# Fitting a helical minibinder to a bacterial sulfurtransferase

This site on a bacterial sulfurtransferase mixes nonpolar side chains with acidic ones, spread over helices and a long loop. A binder has to cover the nonpolar surface while offering partners to the charges and backbone groups that it shields from water.

Target sequence: MTATALEIPIEAEVDKEGYLIEPADWNEDIARAMAEDEGIELEPDHWKVFGFMRQYYADHGIAADARFVIKYLANELGYGKAAKARLFELFPYGYVKQACRLAGMKRPRAWSTG

Starting binder, 64 residues: QSPMAIALAKMLAELEAERDTIKRRKAEQEKKAAGSPQARLKARYYGVQLRIVEELIKIVRALQ

Backbone model:
Amino acid sequence: MTATALEIPIEAEVDKEGYLIEPADWNEDIARAMAEDEGIELEPDHWKVFGFMRQYYADHGIAADARFVIKYLANELGYGKAAKARLFELFPYGYVKQACRLAGMKRPRAWSTG
Amino acid sequence: QSPMAIALAKMLAELEAERDTIKRRKAEQEKKAAGSPQARLKARYYGVQLRIVEELIKIVRALQ
Repeated sequence: MTATALEIPIEAEVDKEGYLIEPADWNEDIARAMAEDEGIELEPDHWKVFGFMRQYYADHGIAADARFVIKYLANELGYGKAAKARLFELFPYGYVKQACRLAGMKRPRAWSTG
Repeated sequence: QSPMAIALAKMLAELEAERDTIKRRKAEQEKKAAGSPQARLKARYYGVQLRIVEELIKIVRALQ
């Protein structure tokens, strides 16, 4: 056991809105810390969505649009027509503010209202 | 004192030192958290680590 690994300070940096500056710094403990800040109790579906979003980012070089996550929930997780409602249950205060941030995506550049 | 008992005692002492370091770092960040999203993230992150270390301490004590 390397107890010294637990003593290393966190190196991940966030911008003034709390988004990771570098997505590669993400790990599950950072996601847990951000979820705690949002009052979100992380469920298996949250982790599956983060995994999908991060794989999408790895494959395409850009963060997944919410419609891709809805399609994933509908088809791969079996929610069908309930997928949009499920996404809202998982992230009640918004895809960008909650799902993108907790999945370790950079803050969107666009002047998004929501 | 058996070799296993010596090893468990050493592990416990190291974990307790790590717990105390993490507690200290968490408190330092909490002092700055009100105006700093960075400090708030760090404080929460150290809280996650602290819970992990405290669970490991429970496990090692149960093996003694």

All structures and binding outcomes here come from computation rather than measurement. Each design is made from, and compared with, the best one so far, called the template.

## 1. E18R

Glu18, in the binder's first helix, hydrogen-bonds to the backbone of target Thr4 and lies against both Thr4 and the like-charged Glu7. How does E18R fare against the template?

Prediction: It fares about equally.

Arg18 rests on target Leu6 instead. Relief from charge repulsion may be offset by the lost hydrogen bond, and the template stays.

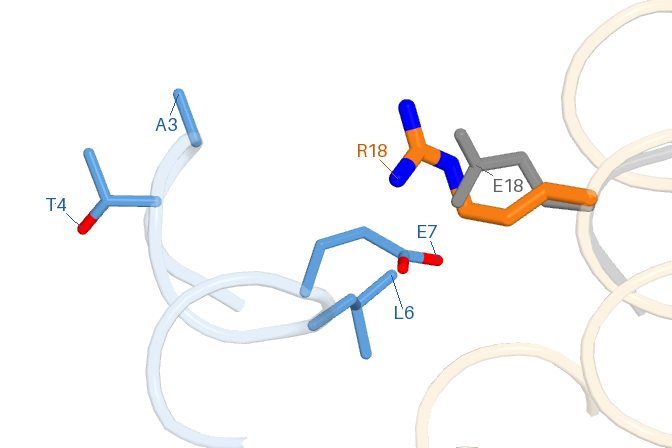
E18R, with the old side chain in gray, the new one in orange, and target Thr4, Leu6 and Glu7 in blue. Each close-up shows one of several predicted models, with close polar atoms joined by dashes; the text follows the consensus of the predictions, so the two can differ.

## 2. E18S

Serine puts a small, neutral side chain in the same spot beside target Thr4 and Glu7. Should E18S bind worse than the template?

Prediction: No, about the same.

Ser18 hydrogen-bonds to target Glu7 and the Ala3 backbone. Binder Thr21 and Ile22 also meet Glu7, and binder Gln49 bonds to the backbone of target Ile8. These contacts bring no clear advantage, so the change is set aside.

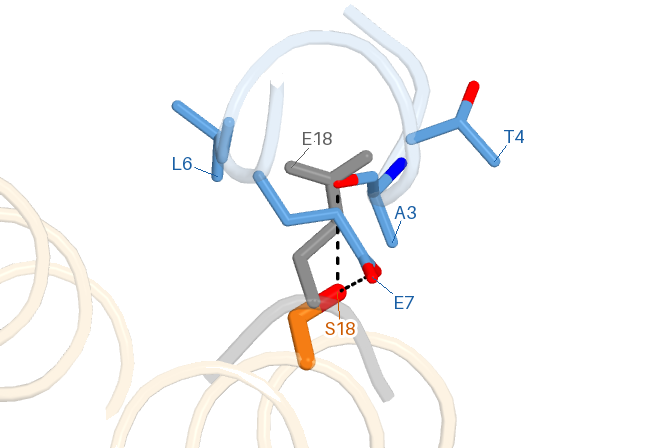
E18S beside target Ala3, Thr4 and Glu7.

## 3. K23E/Y45A

Binder Lys23, in the first helix, has no steady target contact, while Tyr45, in the second, lies against target Ile10, Asp29 and Ile30. With K23E/Y45A, is binding tightened or loosened?

Prediction: Loosened, by the look of it.

The binder cannot be placed reliably. Losing the aromatic ring is the likelier cause, although the two changes are not separated here.

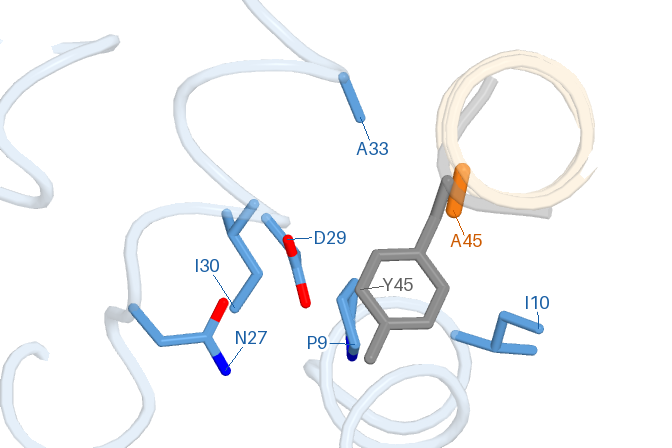
Y45A facing target Ile10, Asp29 and Ile30.

## 4. Y45I

Isoleucine puts a branched, nonpolar group where binder Tyr45 meets target Ile10, Asp29 and Ile30. How does Y45I compare with the template?

Prediction: It fares worse.

Again no dependable binding arrangement emerges. Nonpolar character alone seems insufficient here, perhaps because isoleucine lacks the ring's reach and flat face.

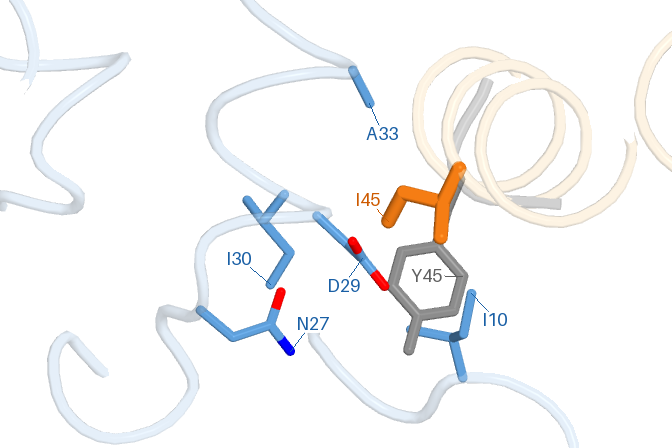
Y45I near target Ile10, Asp29, Ile30 and Ala33.

## 5. L41W

Leu41, in the binder's second helix, touches target Met34. Should L41W bind worse than the template?

Prediction: Yes, it should bind worse.

The modelled complex is too uncertain to show new contacts. Tryptophan's rigid double ring may be too bulky for a space that suits leucine.

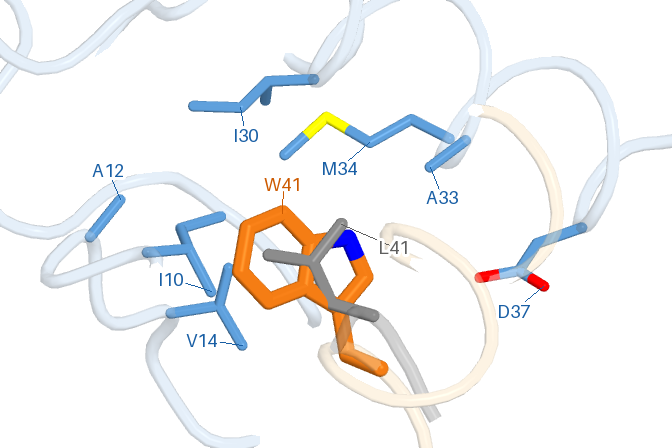
L41W among target Ile10, Val14, Ile30 and Met34.

## 6. I52R

Ile52, farther along the binder's second helix, only grazes target Asp29. Does I52R tighten or loosen binding?

Prediction: It tightens it greatly.

Arg52 forms a salt bridge with target Asp29, despite the target's positive Arg32 nearby. Elsewhere, binder Arg25 and Arg44 gain salt bridges to target Glu7 and Glu36, respectively, and binder Thr21 meets Glu7. A long, positive side chain probably suits this acidic spot much better than a short hydrocarbon. This design becomes the template.

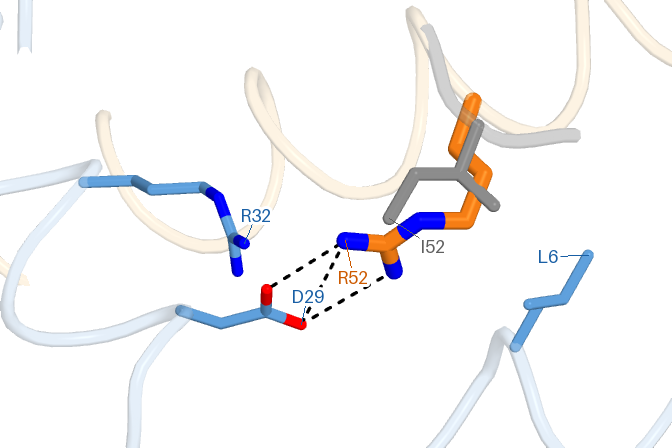
I52R with target Leu6, Asp29 and Arg32.

## 7. E18S

With Arg52 in place, binder Glu18 touches target Thr4 and Leu6 and hydrogen-bonds to the backbone of Leu6 and Glu7. How does E18S fare against this template?

Prediction: It fares better.

Ser18 bonds to the target's Ala3 backbone and to Glu7, which it also rests against. Binder Gln49 gains contact with Glu7, while binder Arg25 loses its salt bridge there. A neutral hydroxyl plausibly suits an acidic neighbor, but the contacts do not explain why the benefit appears only alongside Arg52. The template now carries E18S/I52R.

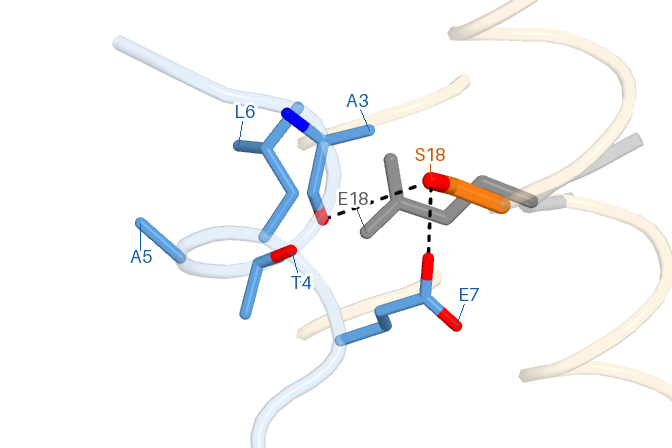
E18S alongside target Ala3, Thr4, Leu6 and Glu7.

## 8. Y45I

Binder Tyr45 now hydrogen-bonds to the backbone of target Ile8, besides covering Ile10, Asp29 and Ile30. Should Y45I bind worse than this template?

Prediction: Yes, far worse.

Ile45 touches target Ile10, Ile30 and Ala33 but loses Ile8 and Asp29. Binder Ser18 loses its bond to target Glu7, and binder Ile22 and Leu41 lose contact with target Glu7 and Ile10, respectively. Tyrosine may therefore help seat both helices.

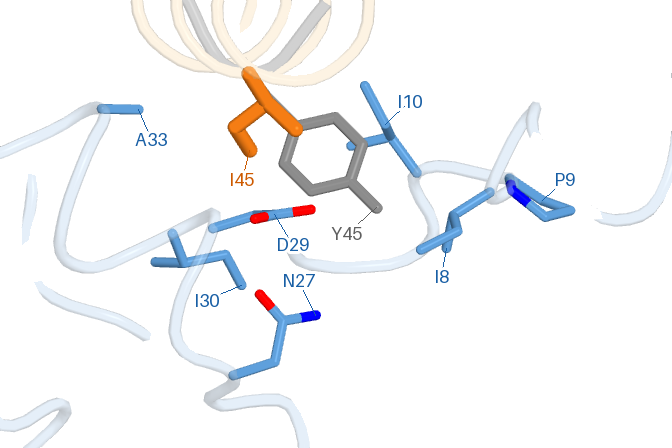
Y45I opposite target Ile8, Ile10, Ile30 and Ala33.

## 9. Q38T/R44H

In the binder's second helix, Gln38 touches target Glu13 and Val14 and bonds to the Val14 backbone. Binder Arg44 lies on target Ala33 and Asp37, with salt bridges to Glu36 and Asp37. With Q38T/R44H, is binding tightened or loosened?

Prediction: Tightened, it appears.

Thr38 keeps the Glu13 contact and the backbone bond. His44 lies against target Ala33, Glu36 and Asp37, hydrogen-bonding to both acids. Shorter side chains may give up less freedom on binding, though neither change can be credited alone. Both join the template.

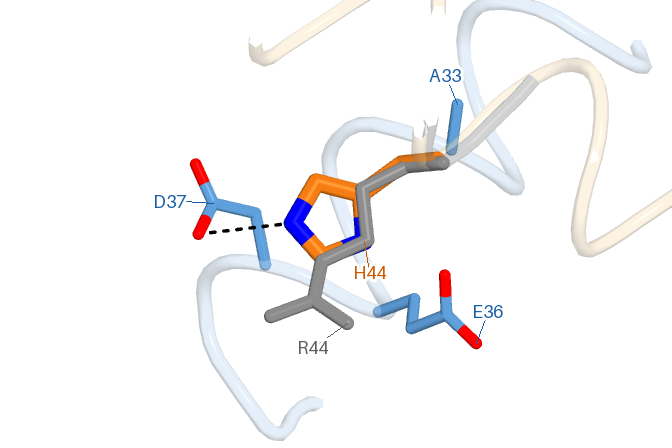
R44H beside target Ala33, Glu36 and Asp37.

## 10. R40V

Arg40, in the binder's second helix, forms a salt bridge with target Asp37. How does R40V compare with the template?

Prediction: It fares about equally.

Val40 makes no lasting target contact. The bridge seems dispensable, possibly because binder His44 already engages Asp37. The template keeps Arg40.

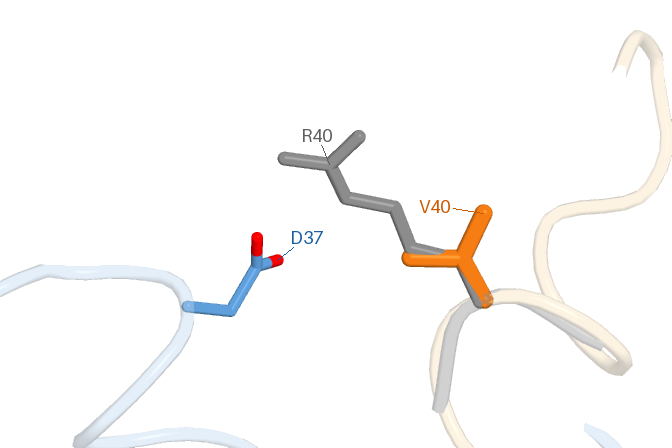
R40V near target Asp37.

## 11. L41W/R51D

Binder Leu41 sits against target Ile10 and Met34, and binder Arg51, on the same helix, forms a salt bridge with target Glu36. Should L41W/R51D bind worse than the template?

Prediction: Yes, by a wide margin.

No trustworthy placement results. Tryptophan alone is unfavorable in design 5, and Asp51 would add an acid facing an acid, but their shares of the loss are unknown.

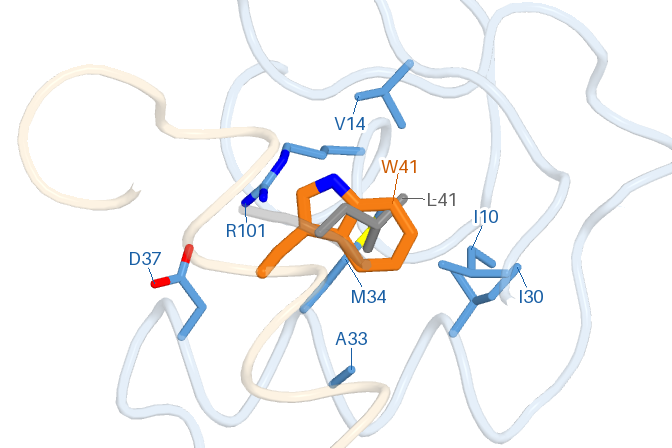
L41W with target Ile10, Val14, Met34 and Asp37.

## 12. S18D/T21I

In the binder's first helix, Ser18 hydrogen-bonds to target Glu7 and the Ala3 backbone, while binder Thr21 leans on Glu7. Does S18D/T21I tighten or loosen binding?

Prediction: It seems to loosen it.

Asp18 bonds to the backbone of target Ala5 instead, and Ile21 scarcely reaches Glu7, although binder Arg25 regains its salt bridge there. The added negative charge, the lost Glu7 contacts, or both may be responsible.

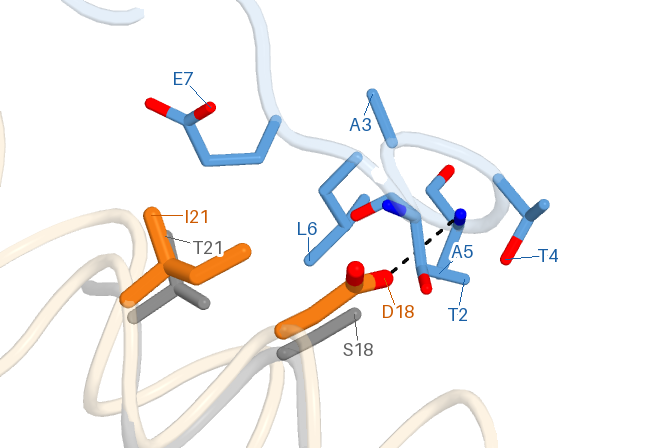
S18D/T21I beside target Ala3, Ala5 and Glu7.

## 13. L56F

Leu56, late in the binder's second helix, touches target Leu6. How does L56F fare against the template?

Prediction: About equally.

Phe56 keeps that contact, and binder Arg52 also reaches Leu6. The position apparently accepts either large nonpolar side chain. Leu56 stays in the template.

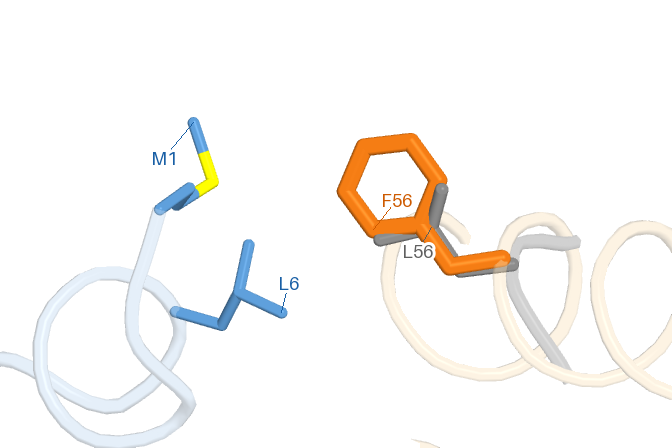
L56F near target Met1 and Leu6.

## 14. Y45Q

Binder Tyr45 bonds to the target's Ile8 backbone and covers Ile10, Asp29 and Ile30. Glutamine offers a polar amide in its place. Should Y45Q bind worse than the template?

Prediction: Yes, much worse.

Gln45 touches target Ile10, Ile30 and Ala33 without bonding to Ile8. Binder Lys42 gains contacts with target Glu11 and the Ile10 backbone, but binder Leu41 and Gln49 lose target Ile10 and Glu7, respectively. Like isoleucine, glutamine probably cannot match a broad ring tipped with a hydroxyl.

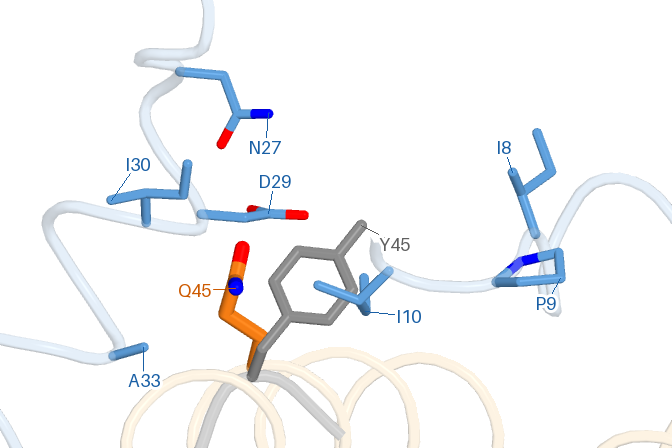
Y45Q facing target Ile8, Ile10, Ile30 and Ala33.

## 15. L41F/L56V

Binder Leu41 contacts target Ile10 and Met34, and binder Leu56 contacts target Leu6. With L41F/L56V, is binding tightened or loosened?

Prediction: Loosened, by the look of it.

Phe41 additionally reaches target Ala12, Val14 and Ile30, while Val56 loses Leu6. Among other shifts, binder Tyr45 loses its backbone bond, and binder Ile22 and Gln49 leave target Glu7. The larger ring may displace its neighbors, or valine may be too short; this design cannot tell which.

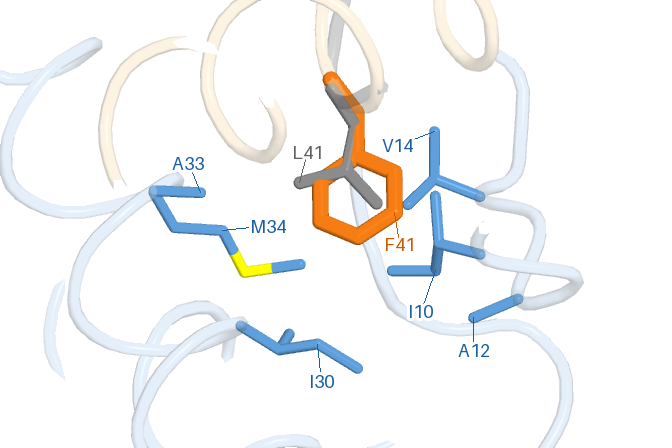
L41F among target Ile10, Ala12, Val14, Ile30 and Met34.

## 16. P37I

Pro37, at the start of the binder's second helix, rests against target Lys16. How does P37I compare with the template?

Prediction: It fares far worse.

The binder's position becomes uncertain, so no new contacts can be described. Proline often suits a helix's first turn, and its rigid ring may hold this end against the target loop.

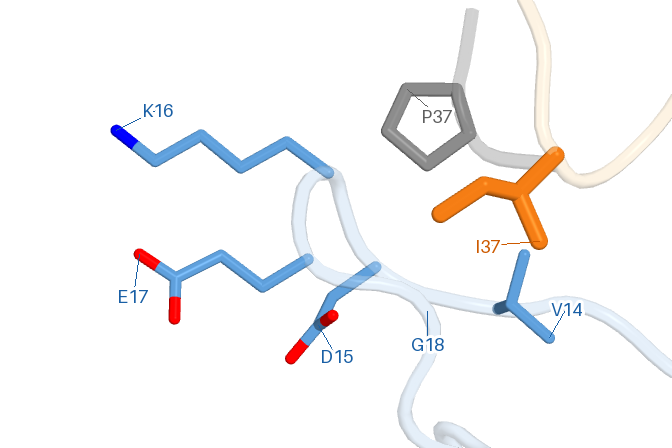
P37I beside target Val14, Asp15 and Lys16.

## What this target wants

The best design is design 9, which carries E18S/Q38T/R44H/I52R. Its interface is confidently modelled, and it is predicted to bind far better than the start.

Final sequence: QSPMAIALAKMLAELEASRDTIKRRKAEQEKKAAGSPTARLKAHYYGVQLRRVEELIKIVRALQ

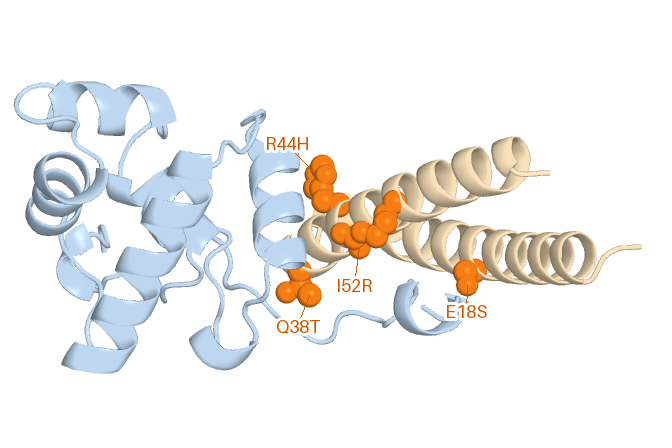
The final complex, with the target in pale blue, the binder in pale orange, and side chains that differ from the start as orange spheres.

The predictions favor a binder anchored by Tyr45, which covers target Ile10 and Ile30 and bonds to the Ile8 backbone. They also favor binder Leu41 against target Met34 and binder Pro37 against target Lys16. They disfavor isoleucine or glutamine at 45, tryptophan at 41 and isoleucine at 37. Alanine at 45 and phenylalanine at 41 are suspect too, though seen only in paired changes.

Around that core, the predictions favor partners for the target's acids: above all Arg52 for target Asp29, then Ser18 for target Glu7 once Arg52 is present, and His44, together with Thr38, for the stretch holding target Glu36 and Asp37 and the loop at Val14. Designs that put aspartate at binder position 18 or 51 fare worse, each alongside another change. There is more freedom at binder positions 40 and 56, where valine and phenylalanine, respectively, leave predicted binding about the same.